# Side-chain replacements in a minibinder for a PIN domain-containing protein

The target is a PIN domain-containing protein from unclassified Acidobacteriota.

Target sequence: MADASGGARGGNLCHEIYGLAAISLWEVAKKVRLEKLLLPKDLPGWFADALAPTIEVLPMTAQVVTDAMRLPEFPNRDPADELIVASARVHKLILVTTDAKLKDYHHARVHYFKPALRAKRT

Starting binder: MPRYSGQAIITPDDPEPVVFAPEDFSEAELDEVSDAINAAYEEALDADDASGVTDEGVRWFKAKDENGDTAVILFLPPQ

This is the structural model for those sequences.
Amino acid sequence: MADASGGARGGNLCHEIYGLAAISLWEVAKKVRLEKLLLPKDLPGWFADALAPTIEVLPMTAQVVTDAMRLPEFPNRDPADELIVASARVHKLILVTTDAKLKDYHHARVHYFKPALRAKRT
Amino acid sequence: MPRYSGQAIITPDDPEPVVFAPEDFSEAELDEVSDAINAAYEEALDADDASGVTDEGVRWFKAKDENGDTAVILFLPPQ
Repeated sequence: MADASGGARGGNLCHEIYGLAAISLWEVAKKVRLEKLLLPKDLPGWFADALAPTIEVLPMTAQVVTDAMRLPEFPNRDPADELIVASARVHKLILVTTDAKLKDYHHARVHYFKPALRAKRT
Repeated sequence: MPRYSGQAIITPDDPEPVVFAPEDFSEAELDEVSDAINAAYEEALDADDASGVTDEGVRWFKAKDENGDTAVILFLPPQ
């Protein structure tokens, strides 16, 4: 049985799936600072709303940072991508991504998918 | 229980979701993750609300990009 509410999420207890890479929060903040992303409220308030107590942020440990600097044959020079891939490698997770440059990166577990294509405001 | 978690920033020009899934997920389970991401994006674009949660548990937040077009930020917390 999945749970008391009748299986809202399927009761799989085999693995712990945690977190978002800490660098992802930096990416949001950076885009806001660069005016590439406009949020409906100030950044601290927005994070407080978005990160509710149930979200765990994976820290940028020395292990993650070291792995990021040693990624073999990494296809781009984006530090955020390096830290994200390293976080997945260190924590033995599959990275689910729309970044086509990572599609064939064989030194990490990557699941590539095409994002939904929706015409801008129709 | 938790199946996946992560954050995605989806803009018209640069959707780069960052979601982690367990190493033993099958292709079908990984497709469920990607389908949930795409479904949340579509729901957010159709909604009048500034934020919401899909039936799959994906939290979405609308923003604007530099061109004034809708951008969507997704949080896939443990279910």

Nothing here was measured in a lab: the structures and the effect of each change are computed predictions.

1. The first variant is V33Y+I37Q, in the binder's first helix, where V33 packs against target V96 and I37 against target F113. Predicted binding is much weaker. Y33 only grazes V96, Q37 still meets F113, and binder P15 and P17 lose packing nearby. A bulky ring and a polar amide probably fit this hydrophobic patch poorly, though either could be responsible.

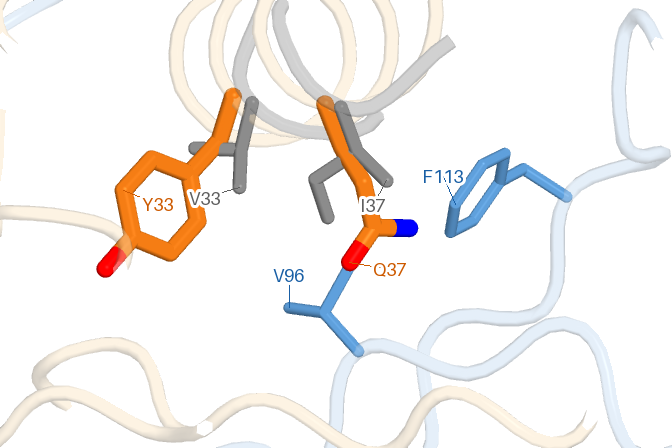
Close-up of V33Y+I37Q by target V96 and F113, with old side chains gray, new ones orange and target residues blue. These views use one predicted model apiece and draw its polar contacts as dashes; the text goes by what most predictions agree on, which may be fewer bonds.

2. In L30E+P78R, the binder's helical L30 starts out against target I94 and H111, while its loop residue P78 brushes target T54. This variant is predicted to bind worse. E30 keeps both neighbors and hydrogen-bonds to H111, and R78 packs on target Y18 and forms a salt bridge with E56. The cost of placing a charge against hydrophobic I94 may outweigh these gains.

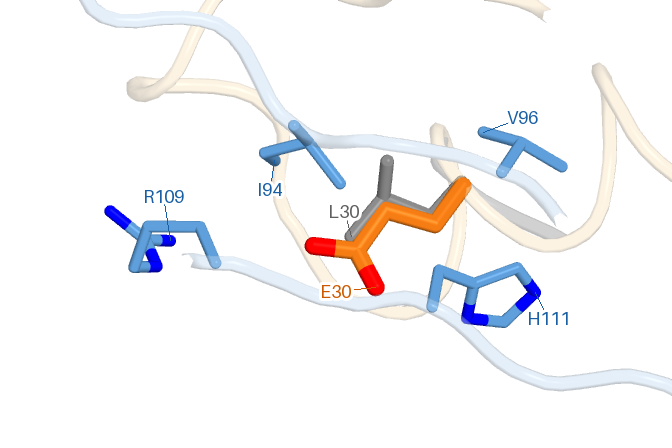
L30E with target I94, V96, R109 and H111.

3. P2I replaces a loop proline near the binder's N-terminus that has no lasting contact with the target. Predicted binding is about the same. I2 finds no steady partner either, so this side chain probably contributes little.

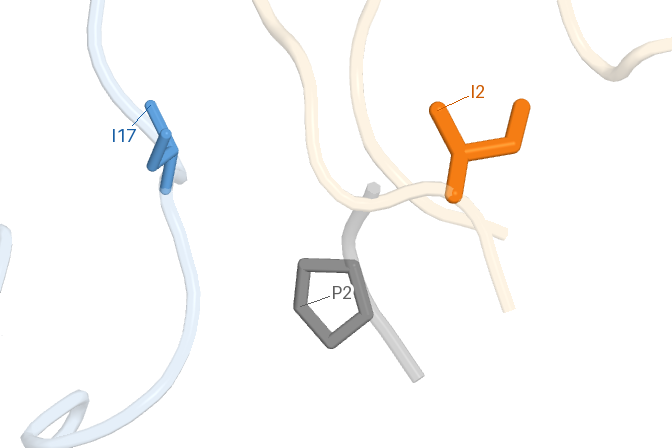
P2I with target I17.

4. F20L+E23L alters the binder's second strand and the following loop. F20 nestles among target A21, L58, I84, A88, L93 and L95; E23 rests on target K92, its backbone hydrogen-bonded to R109. Predicted binding is weaker. L20 no longer reaches A21, L58 or I84, and L23 packs on K92 and R109 without the hydrogen bond. Leucine likely underfills the ring's pocket, although the loop replacement may contribute.

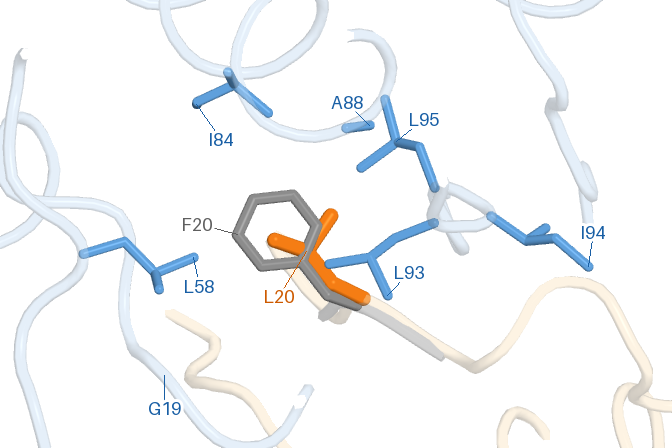
F20L with target G19, L58, I84, A88, L93, I94 and L95.

5. Next is P17T+N38Q. Binder P17, in the second strand, packs on target T97, T98 and F113. Binder N38, in the helix, touches target F113 and A116 and hydrogen-bonds to the backbone of K114 and A116. The pair is predicted to bind better and is carried forward as the best design so far. T17 keeps the packing and adds backbone and side-chain hydrogen bonds to T98. Q38 holds only A116, while binder Y41 gains a bond to the backbone of target R118. Threonine suits a strand and has the backbone NH that proline lacks, which may explain the gain, but neither replacement is tested alone.

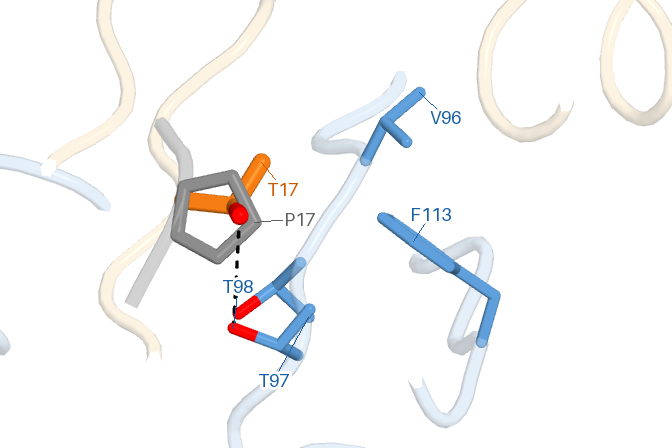
P17T with target V96, T97, T98 and F113.

6. P15H changes a binder strand residue that packs on target T98, P115 and L117 and bonds to T98 through its backbone. There is no clear change in predicted binding. H15 keeps these contacts and adds a side-chain hydrogen bond to T98, while binder T17 loses its own. One bond may simply substitute for the other.

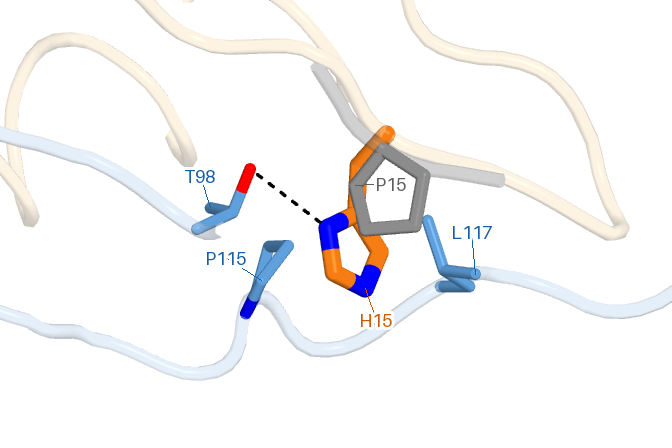
P15H with target T98, P115 and L117.

7. In L45V+R59A, the binder's helical L45 lies against target R118. Binder R59, in the fourth strand, hydrogen-bonds to the backbone of target D49 and touches P53. The variant is predicted to bind about as well as the best design so far. V45 still reaches R118, A59 has no steady contact, and binder E66 loses its bonds to target K36. These polar links seem dispensable, perhaps because water readily replaces them.

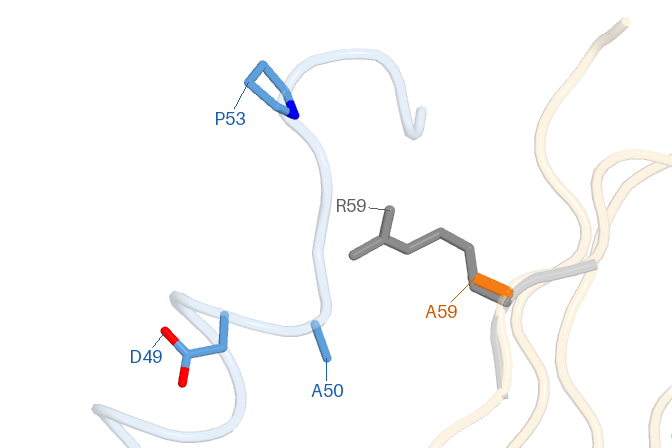
R59A with target D49, A50 and P53.

8. P15Q returns to the binder proline beside target T98, P115 and L117. Predicted binding holds level. Q15 preserves the packing and the backbone bond to T98. As with histidine, keeping those contacts appears to matter more than the side chain's identity.

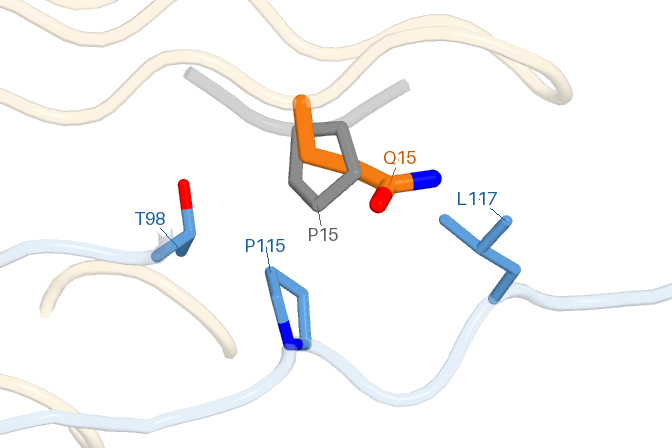
P15Q with target T98, P115 and L117.

9. E16R reverses a charge on the binder's second strand, where E16 sits close to the likewise negative target E27. Predicted binding is stronger, and this variant becomes the best design so far. R16 forms salt bridges with target E27 and D81, so repulsion has probably given way to attraction. The gain comes even though binder T17 loses its side-chain bond to target T98.

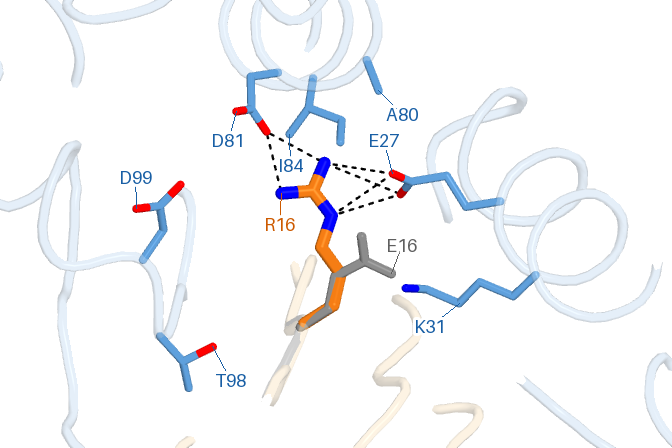
E16R with target E27, K31, A80, D81, I84, T98 and D99.

10. D31A+D69A removes two binder carboxylates: D31, in the helix, hydrogen-bonds to target H111, and D69, in the fifth strand, rests against target K120. Predicted binding is essentially unchanged. A31 just brushes H111 and A69 has no regular partner, suggesting that neither original contact carries much weight.

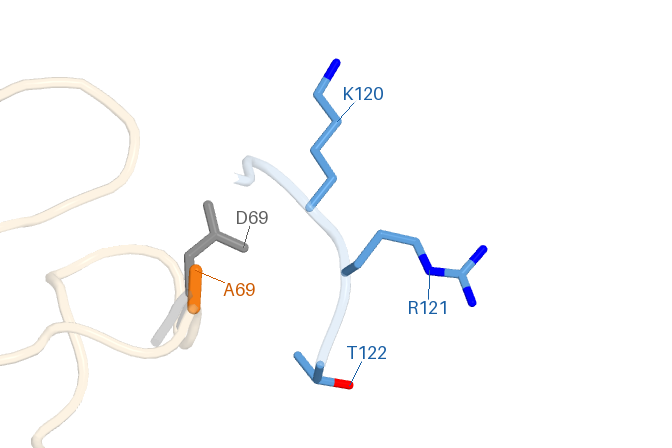
D69A with target K120, R121 and T122.

11. In Q7I+D49E, Q7 on the binder's first strand packs on target S24 and hydrogen-bonds to its backbone, while binder D49 sits in a loop without steady target contact. The pair makes no clear difference to predicted binding. I7 gives up the bond and lightly touches target L20, S24 and V28, possibly an even trade. E49 remains unengaged.

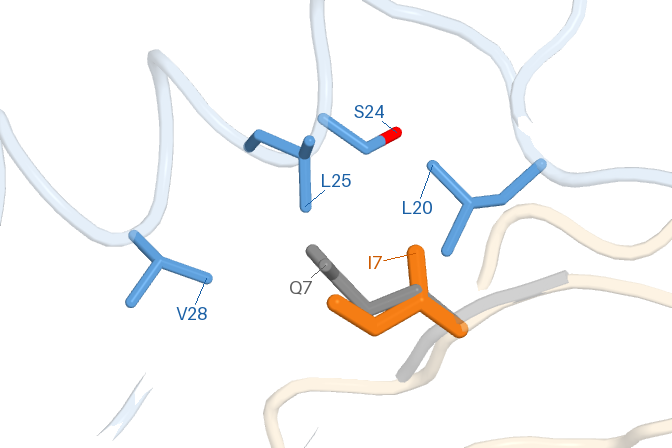
Q7I with target L20, S24, L25 and V28.

12. Q7I+I10F replaces the binder glutamine at target S24 together with binder I10, which lies on the same strand and skims target L117. Predicted binding stays about where it was. I7 makes only glancing contact with S24 and V28, while F10 packs on target P115 and L117. With two replacements, a gain could be masking a loss.

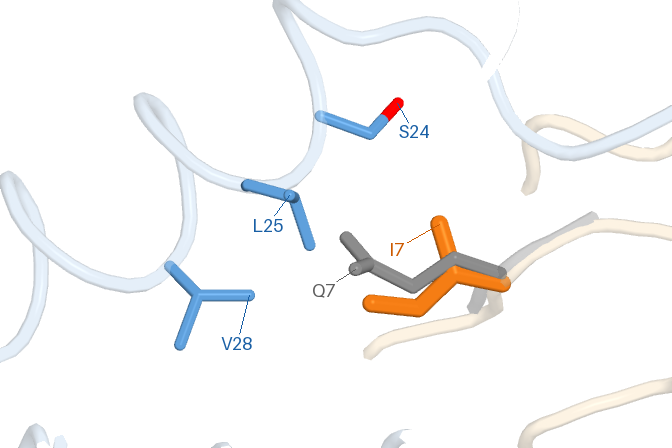
Q7I with target S24, L25 and V28.

13. Q7I+A50L again changes the binder's partner for target S24, along with binder A50, a loop residue with no stable target contact. The variant is predicted to bind neither better nor worse. I7 grazes target S24 and V28, and L50 only just reaches target P40. Such light touches probably bury little hydrophobic surface.

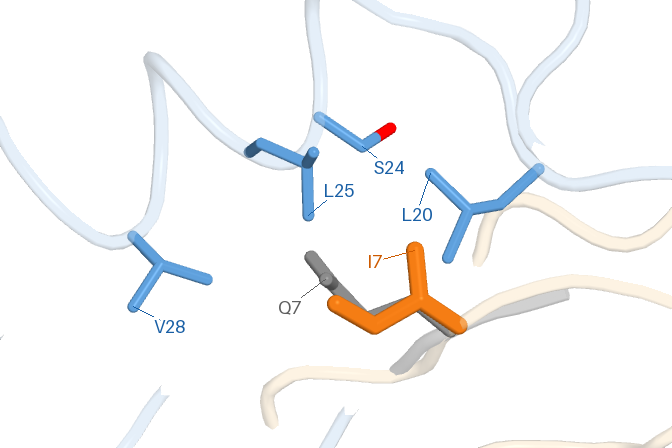
Q7I with target L20, S24, L25 and V28.

14. I10F+A50L enlarges binder I10, which skims target L117, and the unengaged binder A50. Predicted binding shows no real shift. F10 packs on target P115 and L117, and L50 now settles against target P40. The contacts do not explain why this extra packing brings no benefit.

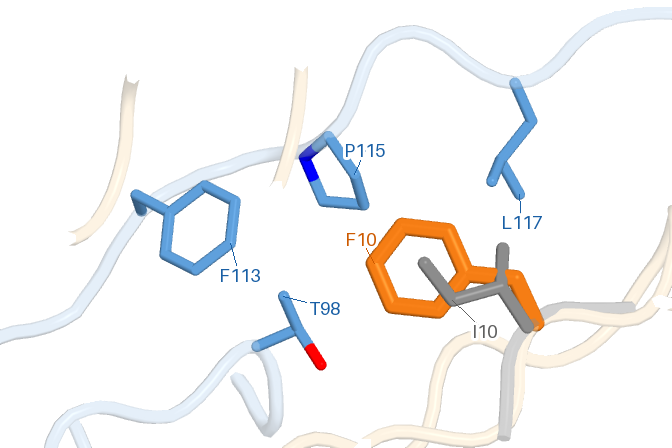
I10F with target T98, F113, P115 and L117.

15. I10F now stands alone, replacing the binder isoleucine at the edge of target L117. Again, predicted binding is about the same. F10 lies against target P115 and L117 as before, so the earlier pairs probably hid no gain from it. This spot accepts a ring without appearing to need one.

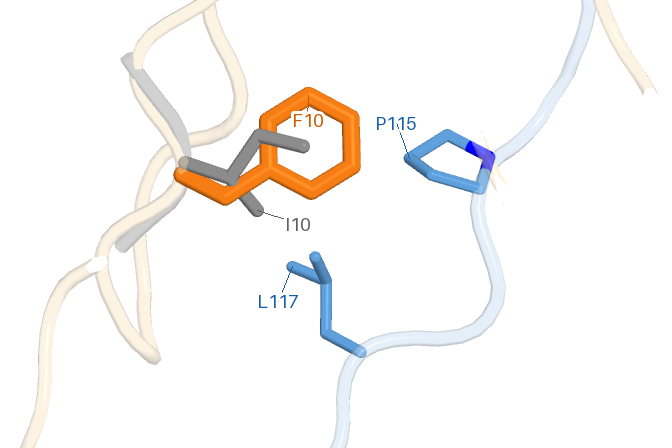
I10F with target P115 and L117.

16. Q7I is also made alone, replacing the binder side chain that bonds to the backbone of target S24. Predicted binding is little changed. I7 sits loosely by target L20, S24 and V28. Together with the paired variants, this suggests that the glutamine's hydrogen bond is optional.

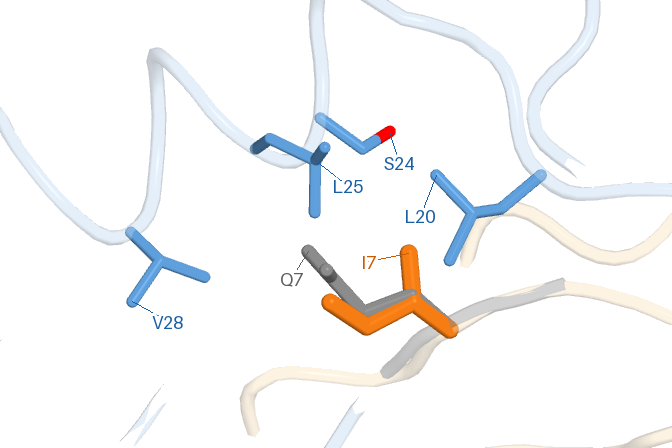
Q7I with target L20, S24, L25 and V28.

17. R16S+E23P replaces binder R16, which bridges to target E27 and D81, and binder E23, which packs on target K92 and bonds through its backbone to R109. The variant is predicted to bind worse. S16 makes only faint contact with target E27 and T98, while P23 keeps the R109 bond but loses K92. Binder F20 also slips off target I84. The lost salt bridges are a likely cause, given the result for E16R, but the proline may share the blame.

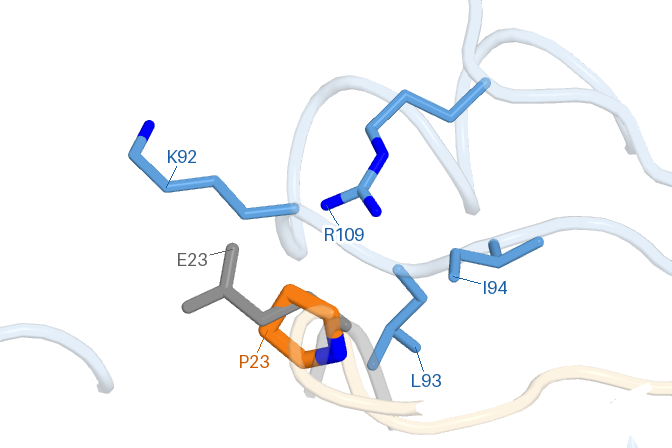
E23P with target K92, L93, I94 and R109.

The best design overall carries E16R+P17T+N38Q. It is predicted to bind much better than the starting binder, and its interface is modelled with confidence.

Final binder: MPRYSGQAIITPDDPRTVVFAPEDFSEAELDEVSDAIQAAYEEALDADDASGVTDEGVRWFKAKDENGDTAVILFLPPQ

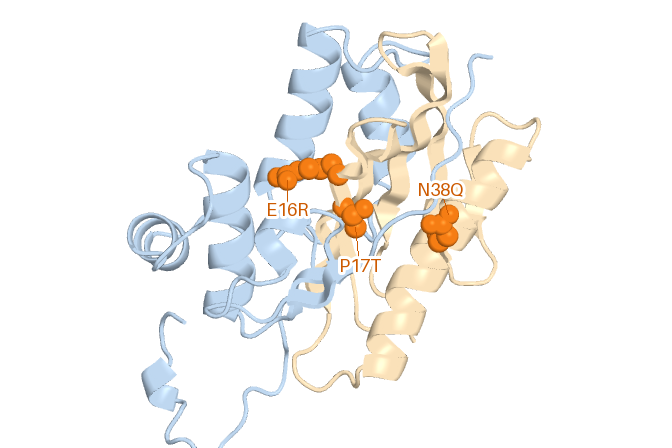
The final complex, with the target pale blue, the binder pale orange and side chains that differ from the start as orange spheres.

Against this target, the predictions favor a binder whose second strand pairs with the target's, through backbone bonds from binder V19 and A21 to target V96 and I94. Along that strand they favor a positive side chain at 16, facing target E27 and D81, and a large aromatic at 20, filling the pocket around target L58, I84 and L95. Threonine at 17, beside target T98, is favored in combination with glutamine at 38, beside target A116. On the binder's helix, aliphatic side chains at 30, 33 and 37 appear to suit target I94, V96 and F113. Binder F61, I73 and F75 cover another hydrophobic patch around target W46, though no variant tests them.

The clearest thing to avoid is a negative charge at binder position 16. Paired replacements also argue, less directly, against shrinking F20, replacing E23 with leucine or proline, and putting bulky or polar groups on the helix's hydrophobic face. Binder positions 2, 7, 10, 15, 31, 45, 49, 50, 59 and 69 tolerate the replacements tried, but none of those brings a clear gain in predicted binding.